# A minibinder against a Coprococcus SARP-family activator

An arginine projects from a helix in the middle of this site, offering both a positive tip and a long hydrocarbon stem. It belongs to the target, a DNA-binding transcriptional activator of the SARP family from Coprococcus, and its partner here is a 74-residue helical minibinder.

Target sequence: MYSELTEMEGKRIVIRTFGYFDIFVDGETIPFSCKKAKELLALLVDRRGGFVTTGDAISYLWEDECTEKRIKDKFRKVVKELRRTLNAHGIERVLHRVNQESRIRTEHVECDLYDYLEDEEKHKKLFKGVYMTNYSWAENTLGTLLNQKE

Starting binder: NKKEEKIMLEVLDVLGDMTLDELREVLEEIESDPDSKESIKKMIKKEYNFPVKLEEIFFKFFIIMLKEIVKENQ

Predicted complex (target, then binder):
């Protein structure tokens, strides 16, 4: 990545997944004018830095509409809006998109889910039985987290 | 600088929507054929249907980032 866009030094990026999904840069929430762009970011966070194909992302974001004509164009606009929003706050580099696949670069963020998964005993109080409550597809991860809490 | 930043984001959008095989083919063409610039411009215009004018700075960013992506994904 070219150094002008890859320079995020001094910015503290905090992601909350236990509850309502949100992202904070230097303590301030990032406003998303495109709700689907926020949802795409949440999906990438849920996948913990793994690549998500365009087809998979579409099926999660538009469950009943994923076979709609021009759905790939709609997805491209969502990626564009996500990139624009992140760039406006100096954190475009958290998004990595190549080969028609997307991931979050987890090394740049502090995330309650990731802290919890790394050391569940130490971070026991972070997870209180709720996860990304604004997105229905997150129920799979919630179910896994609830089984581990037992 | 804001204009250049916008152009750079457009380059990232274009490159991210291409497969690695396509990126490798474009890079090989650029390195082997001095006339390939116009062919690549037509491909981008046709595939993405952009109203945005393609500029020399767009192609500078495109080539730099294309080389980086291909190198990182060896």
């Amino acid at each position: 990545m070219y150094s002008e866009l890859t320079e995020m030094e001094g910015k503290r990026i905090v992601i909350r997944t236990f509850g309502y999904f949100d992202i904070f840069v230097d303590g301030e929430t990032i406003p998303f004018s495109c709700k689907k762009a926020k949802e795409l970011l949440a999906l990438l966070v849920d996948r913990r830095g793994g690549f998500v194909t365009t087809g998979d992302a579409i099926s999660y974001l538009w469950e009943d509409e994923c076979t709609e004509k021009r759905i790939k164009d709609k997805f491209r606009k969502v990626v564009k809006e996500l990139r624009r929003t992140l760039n406006a706050h100096g954190i475009e580099r958290v998004l990595h998109r190549v080969n028609q696949e997307s991931r979050i670069r987890t090394e740049h963020v502090e995330c309650d889910l990731y802290d919890y998964l790394e050391d569940e005993e130490k971070h026991k109080k972070l997870f209180k039985g709720v996860y990304m409550t604004n997105y229905s597809w997150a129920e799979n991860t919630l179910g896994t987290l609830l089984n581990q809490k037992e | 600088n804001k204009k250049e930043e916008k152009i750079m984001l457009e380059v990232l959008d274009v490159l991210g929507d291409m497969t690695l095989d396509e990126l490798r083919e474009v890079l090989e063409e650029i390195e082997s054929d001095p006339d390939s610039k116009e062919s690549i411009k037509k491909m981008i215009k046709k595939e993405y249907n952009f109203p945005v004018k393609l500029e020399e700075i767009f192609f500078k960013f495109f080539i730099i980032m294309l080389k980086e992506i291909v190198k990182e994904n060896q």

Every structure and outcome comes from comparing computer predictions, and none is measured.

That arginine is R83. In the starting model, the binder's first helix lays L9 and L12 against it, while D13 pairs with its charge. Farther along, the binder's D17 pairs with the target's R76 and R97, and its G16 and L20 meet the target's loop at N99 and Q100. All mutations are in the binder.

## L9W

Adding L9W to the starting design should make binding far weaker. Leucine packs against the target's L5, R83 and N87, whereas the tryptophan mutant finds no reliable placement. The indole ring is probably too bulky for this space.

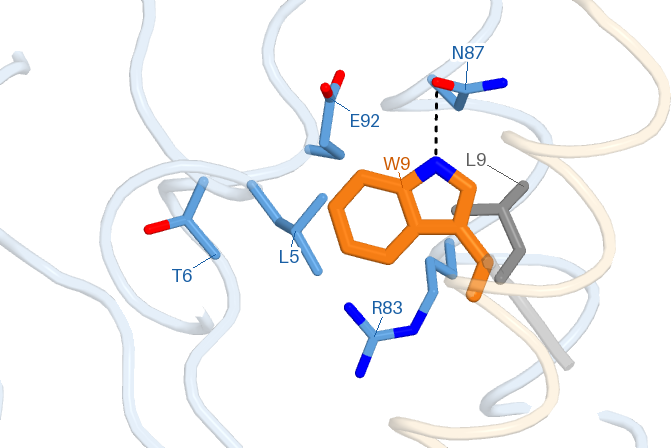
L9W near the target's L5, R83 and N87, with the old side chain gray, the new one orange and target residues blue. Throughout, dashed lines are the polar contacts of just the one model drawn; only those that persist from model to model count as bonds in the text.

## L20V

For L20V, predicted affinity is about level with the start. At the beginning of helix 2, valine keeps leucine's packing and backbone hydrogen bond with the target's N99, although the binder's E68 loses its hydrogen bond to the target's M1. The shorter side chain offers no evident advantage and is not kept.

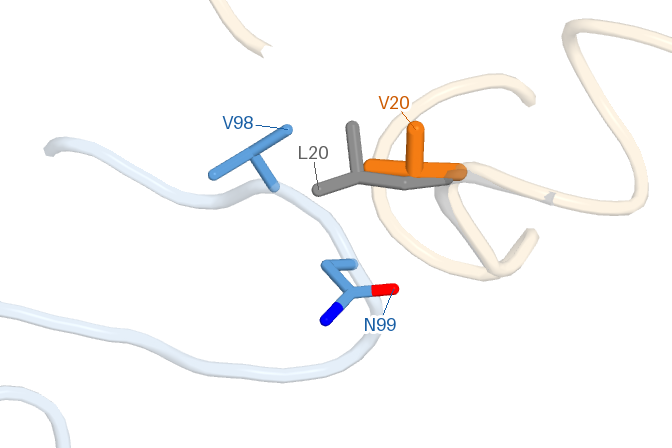
L20V beside the target's V98 and N99.

## L20F

After L20F, the binder is expected to gain affinity over the start. Phenylalanine preserves the contacts with the target's N99 and also reaches V98, while the binder's D13 now packs against R83. The ring plausibly covers nonpolar surface that leucine and valine miss. This mutant becomes the best design so far and the basis for what follows.

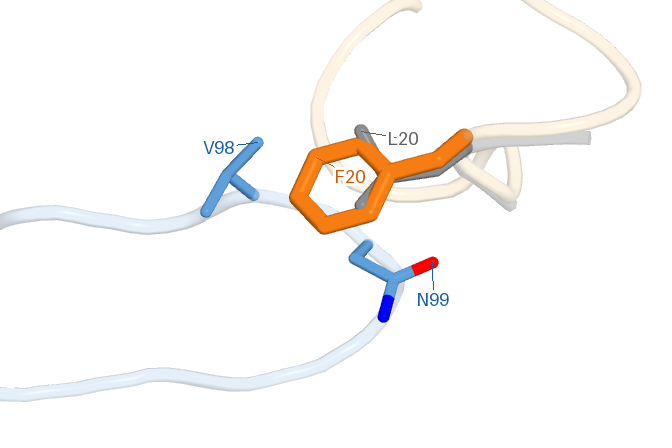
L20F beside the target's V98 and N99.

## M8I

With M8I, the binder is predicted to hold the target much less strongly. In the best design so far, this helix 1 methionine rests on the target's Y2; with isoleucine, the complex becomes uncertain. A flexible chain may fit the tyrosine better than a branched one.

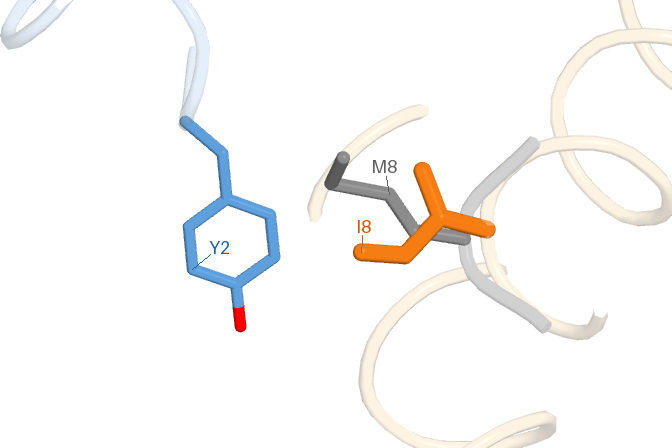
M8I near the target's Y2, overlaid on the earlier design's pose.

## D13I

D13I is computed to be highly unfavorable. Aspartate lies against the target's K80 and R83 and forms a salt bridge with the latter. Isoleucine cannot offset these positive charges, which may be why no dependable pose emerges.

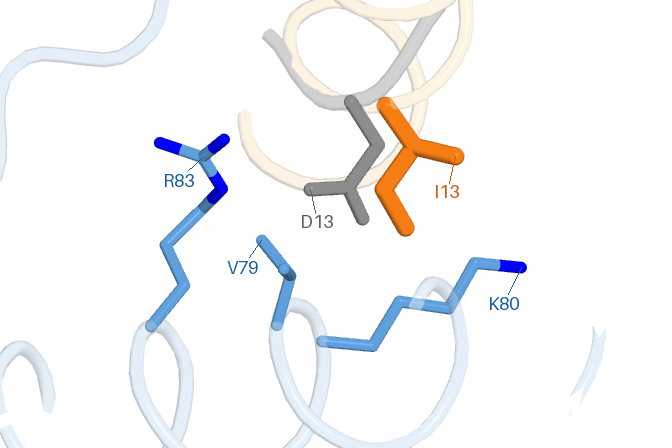
D13I near the target's V79, K80 and R83, overlaid on the earlier design's pose.

## L9Q

Built from the best design so far, the L9Q mutant is the weaker predicted binder. Glutamine still lies against the target's R83 and N87, as leucine does. With the partners unchanged, the likely cost is a polar amide where hydrocarbon packs better.

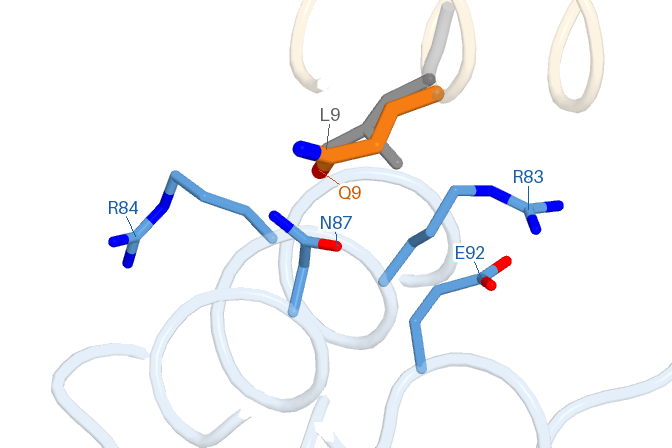
L9Q among the target's R83, R84, N87 and E92.

## N1S

Introducing N1S should weaken binding sharply. The binder's first residue has no lasting contact with the target, yet the serine mutant cannot be placed with confidence. The contacts do not explain this.

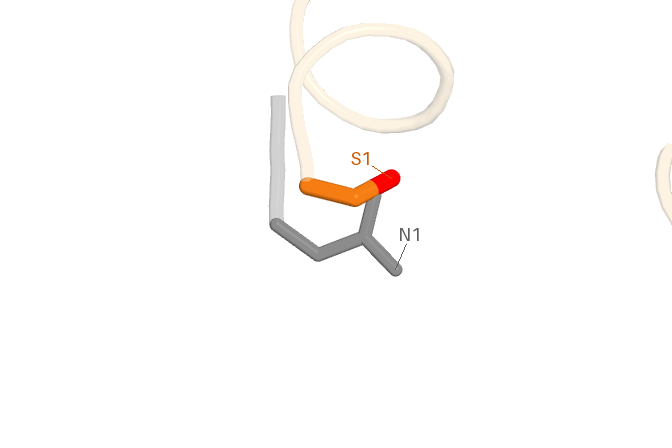
N1S overlaid on the earlier design's pose, with no target residue close enough to draw.

## I57E

For I57E, predicted affinity falls steeply. This helix 4 isoleucine makes no regular contact with the target, but glutamate leaves the complex ill defined. A charge here might disturb the packing of the binder's own helices.

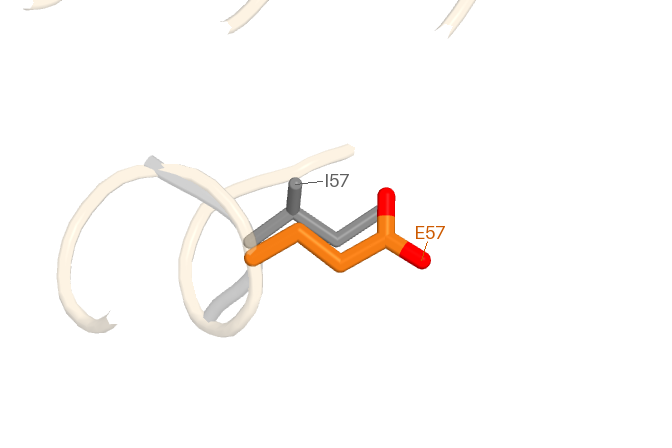
I57E overlaid on the earlier design's pose, with no target residue in range.

## E5P

After E5P, the binder is expected to lose much of its affinity. Glutamate, early in helix 1, only grazes the target's N87 in the best design so far, and the mutant has no convincing pose. Proline removes a polar side chain and may also distort the helix.

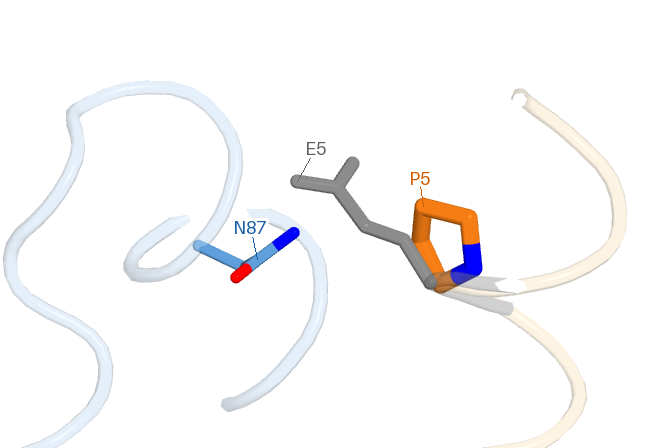
E5P near the target's N87, overlaid on the earlier design's pose.

## I64P

Carrying I64P, the binder is modelled to bind far less strongly. Isoleucine just brushes the target's Y2, and proline yields no trustworthy complex. Lacking a backbone amide hydrogen, proline probably disrupts helix 4, which would matter more than that light contact.

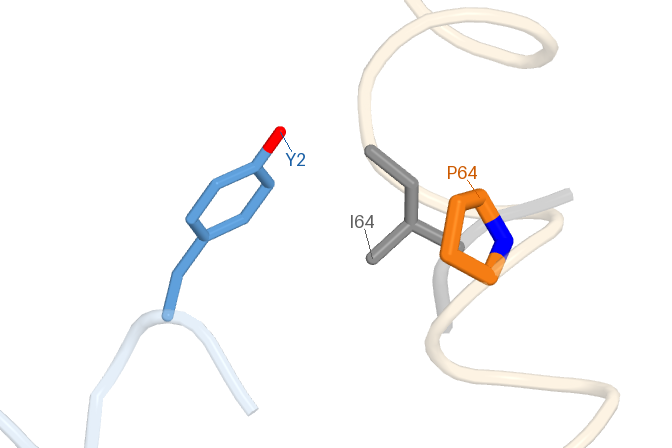
I64P near the target's Y2, overlaid on the earlier design's pose.

## G16E

G16E is predicted to be strongly unfavorable. Glycine, late in helix 1, forms a backbone-to-backbone hydrogen bond with the target's Q100. Glutamate keeps it, adds salt bridges to R83 and R97, and packs on R97, while the binder's D13 stops packing against R83.

The new contacts look attractive and do not account for the result. A side chain here may crowd a close approach that glycine allows.

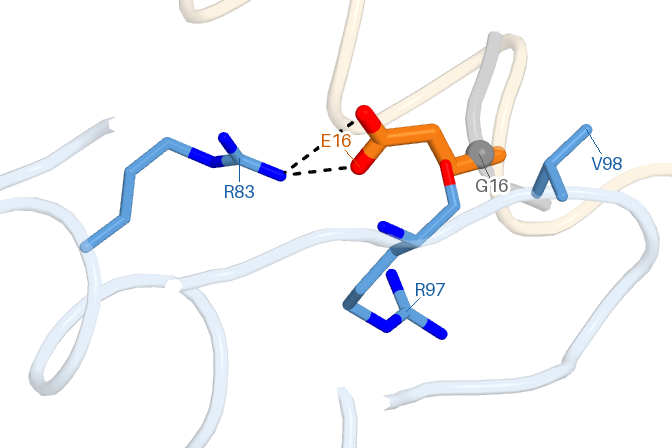
G16E among the target's R83, R97 and V98.

## L9E

The L9E mutant is expected to be a much weaker binder than the best design so far. Leucine's packing on the target's R83 and N87 gives way to an uncertain pose, despite the positive charge nearby. Together with tryptophan and glutamine, this suggests that the position needs a nonpolar group of moderate size.

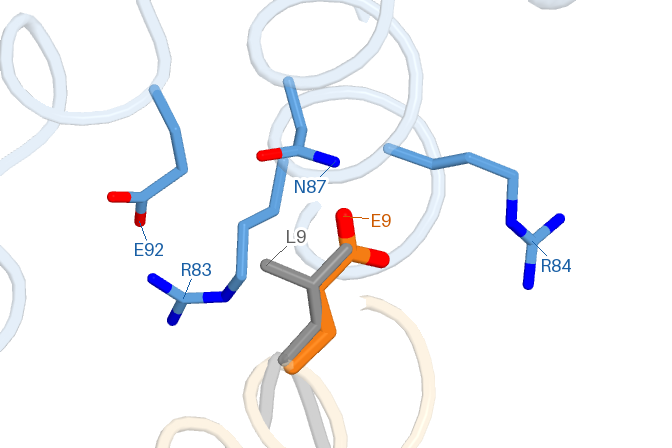
L9E near the target's R83, R84, N87 and E92, overlaid on the earlier design's pose.

## E5A

Adding E5A should make binding far weaker. Glutamate's light touch on the target's N87 again gives way to an unreliable complex. Alanine suits helices, so distortion by proline cannot be the whole story at this position. Glutamate's charge or reach may matter more than its slight contact suggests.

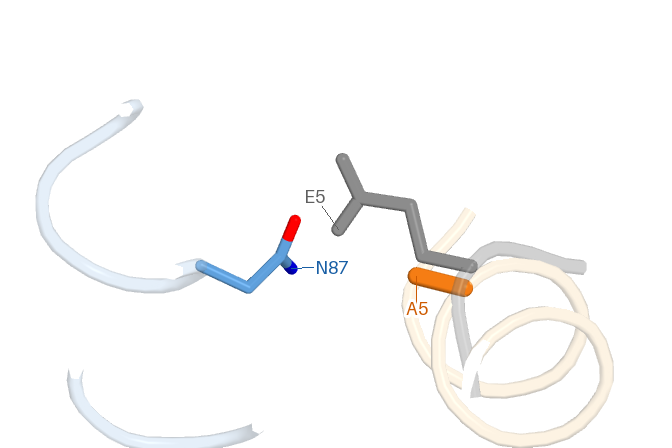
E5A near the target's N87, overlaid on the earlier design's pose.

## N73I

For N73I, computed affinity drops heavily. Asparagine, at the end of helix 4, has only marginal contact with the target's V98. Isoleucine might seem a natural partner for valine, but no credible pose results, and the contacts give no clear reason.

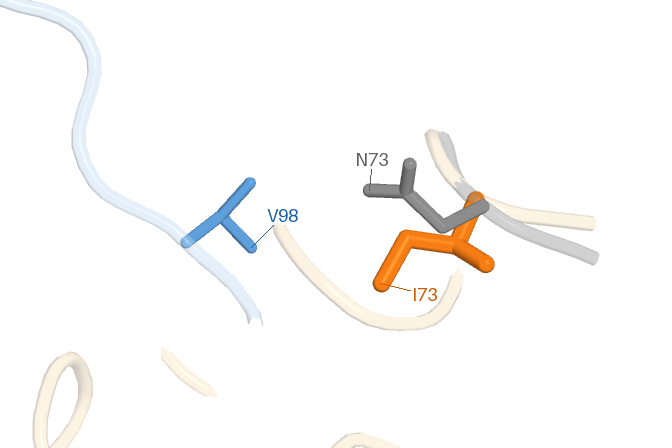
N73I near the target's V98, overlaid on the earlier design's pose.

## D17N

After D17N, the binder is predicted to suffer a large loss in affinity. Aspartate forms salt bridges with the target's R76 and R97 and a backbone hydrogen bond to Q100; the mutant has no secure placement. Asparagine is nearly the same shape but neutral, which points to the charge as the important feature.

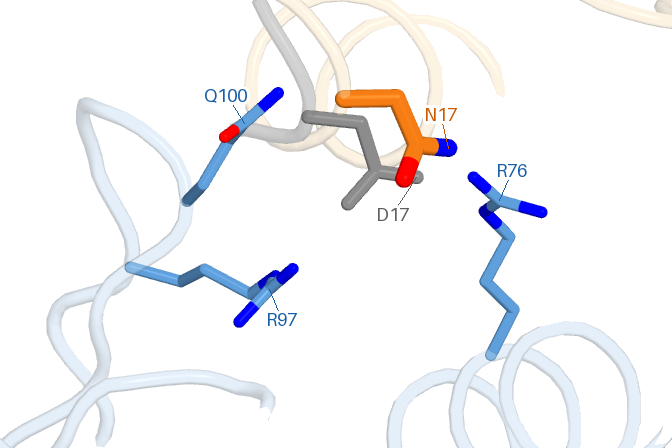
D17N near the target's R76, R97 and Q100, overlaid on the earlier design's pose.

## I69M

With I69M, the binder is expected to bind less strongly. This helix 4 isoleucine scarcely reaches the target's V98, whereas methionine packs against it. The added contact does not explain the decline; perhaps isoleucine better supports the binder's fold.

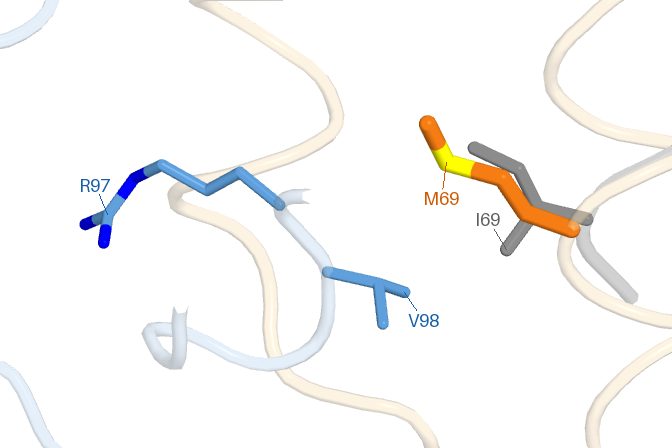
I69M beside the target's R97 and V98.

## E10D

E10D is computed to be favorable. Glutamate at this helix 1 position has no persistent target contact, but aspartate forms a salt bridge with the target's R84. The binder's L9 now also packs on R84 and its D13 pairs with that arginine, although D13 loses its packing on R83.

The charge is unchanged, so the gain probably comes from geometry, with the shorter acid holding R84 closer to the helix. E10D joins L20F in the best design so far.

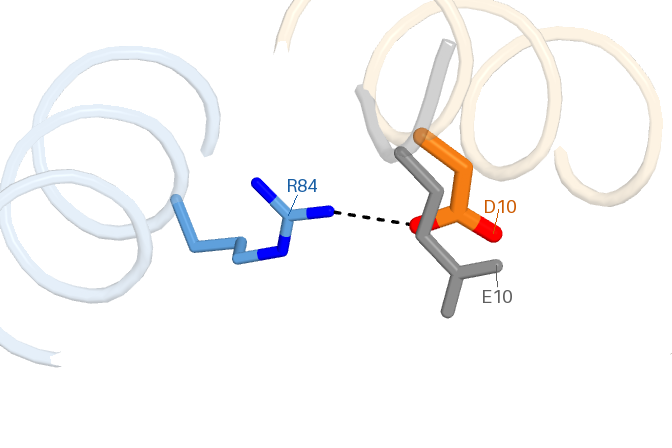
E10D beside the target's R84.

## F50D

Built from the design carrying both mutations, the F50D mutant is by far the weaker predicted binder. Phenylalanine sits in a binder loop without sustained target contact, and aspartate leaves the docking uncertain. Losing the ring may loosen the binder's own structure.

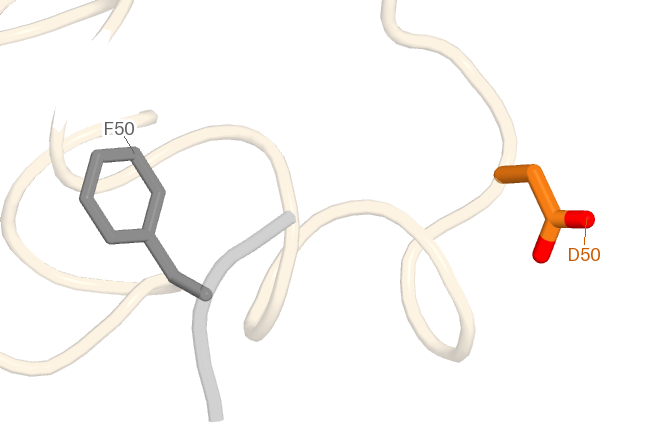
F50D overlaid on the earlier design's pose, with no target residue near enough to show.

## What the target wants

The best design overall is E10D/L20F, which has a confidently modelled interface and is predicted to bind more tightly than the start.

Final binder: NKKEEKIMLDVLDVLGDMTFDELREVLEEIESDPDSKESIKKMIKKEYNFPVKLEEIFFKFFIIMLKEIVKENQ

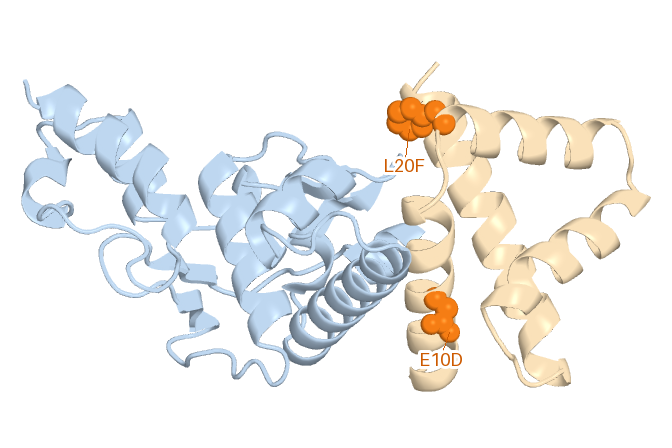
The final complex, with the target pale blue, the binder pale orange and the side chains changed by E10D/L20F as orange spheres.

The predictions favor a first helix that presents acids to the target's arginines: D10 to R84, D13 to R83 and R84, and D17 to R76 and R97. The binder's E47 also pairs with R76, and its E5 hydrogen-bonds to N87. Placement matters as well as charge, since glutamate at 9 or 16 is strongly disfavored.

Alongside the acids, the models favor nonpolar packing. Leucine at 9 covers the target's L5, R83, R84 and N87, and methionine at 8 lies against its M1 and L5. The binder's L12, F61 and M65, none of them varied, add packing around the target's N-terminus. Near the target's V98 to Q100, the preference is for glycine at 16 and an aromatic ring at 20, each with a backbone hydrogen bond to the target.

The predictions argue against removing the acids at 5, 13 or 17, putting bulk or polarity at 9, branching the side chain at 8, and placing proline in the helices. They also favor keeping the binder's N1, F50, I57, I69 and N73, which prove sensitive despite little or no contact with the target.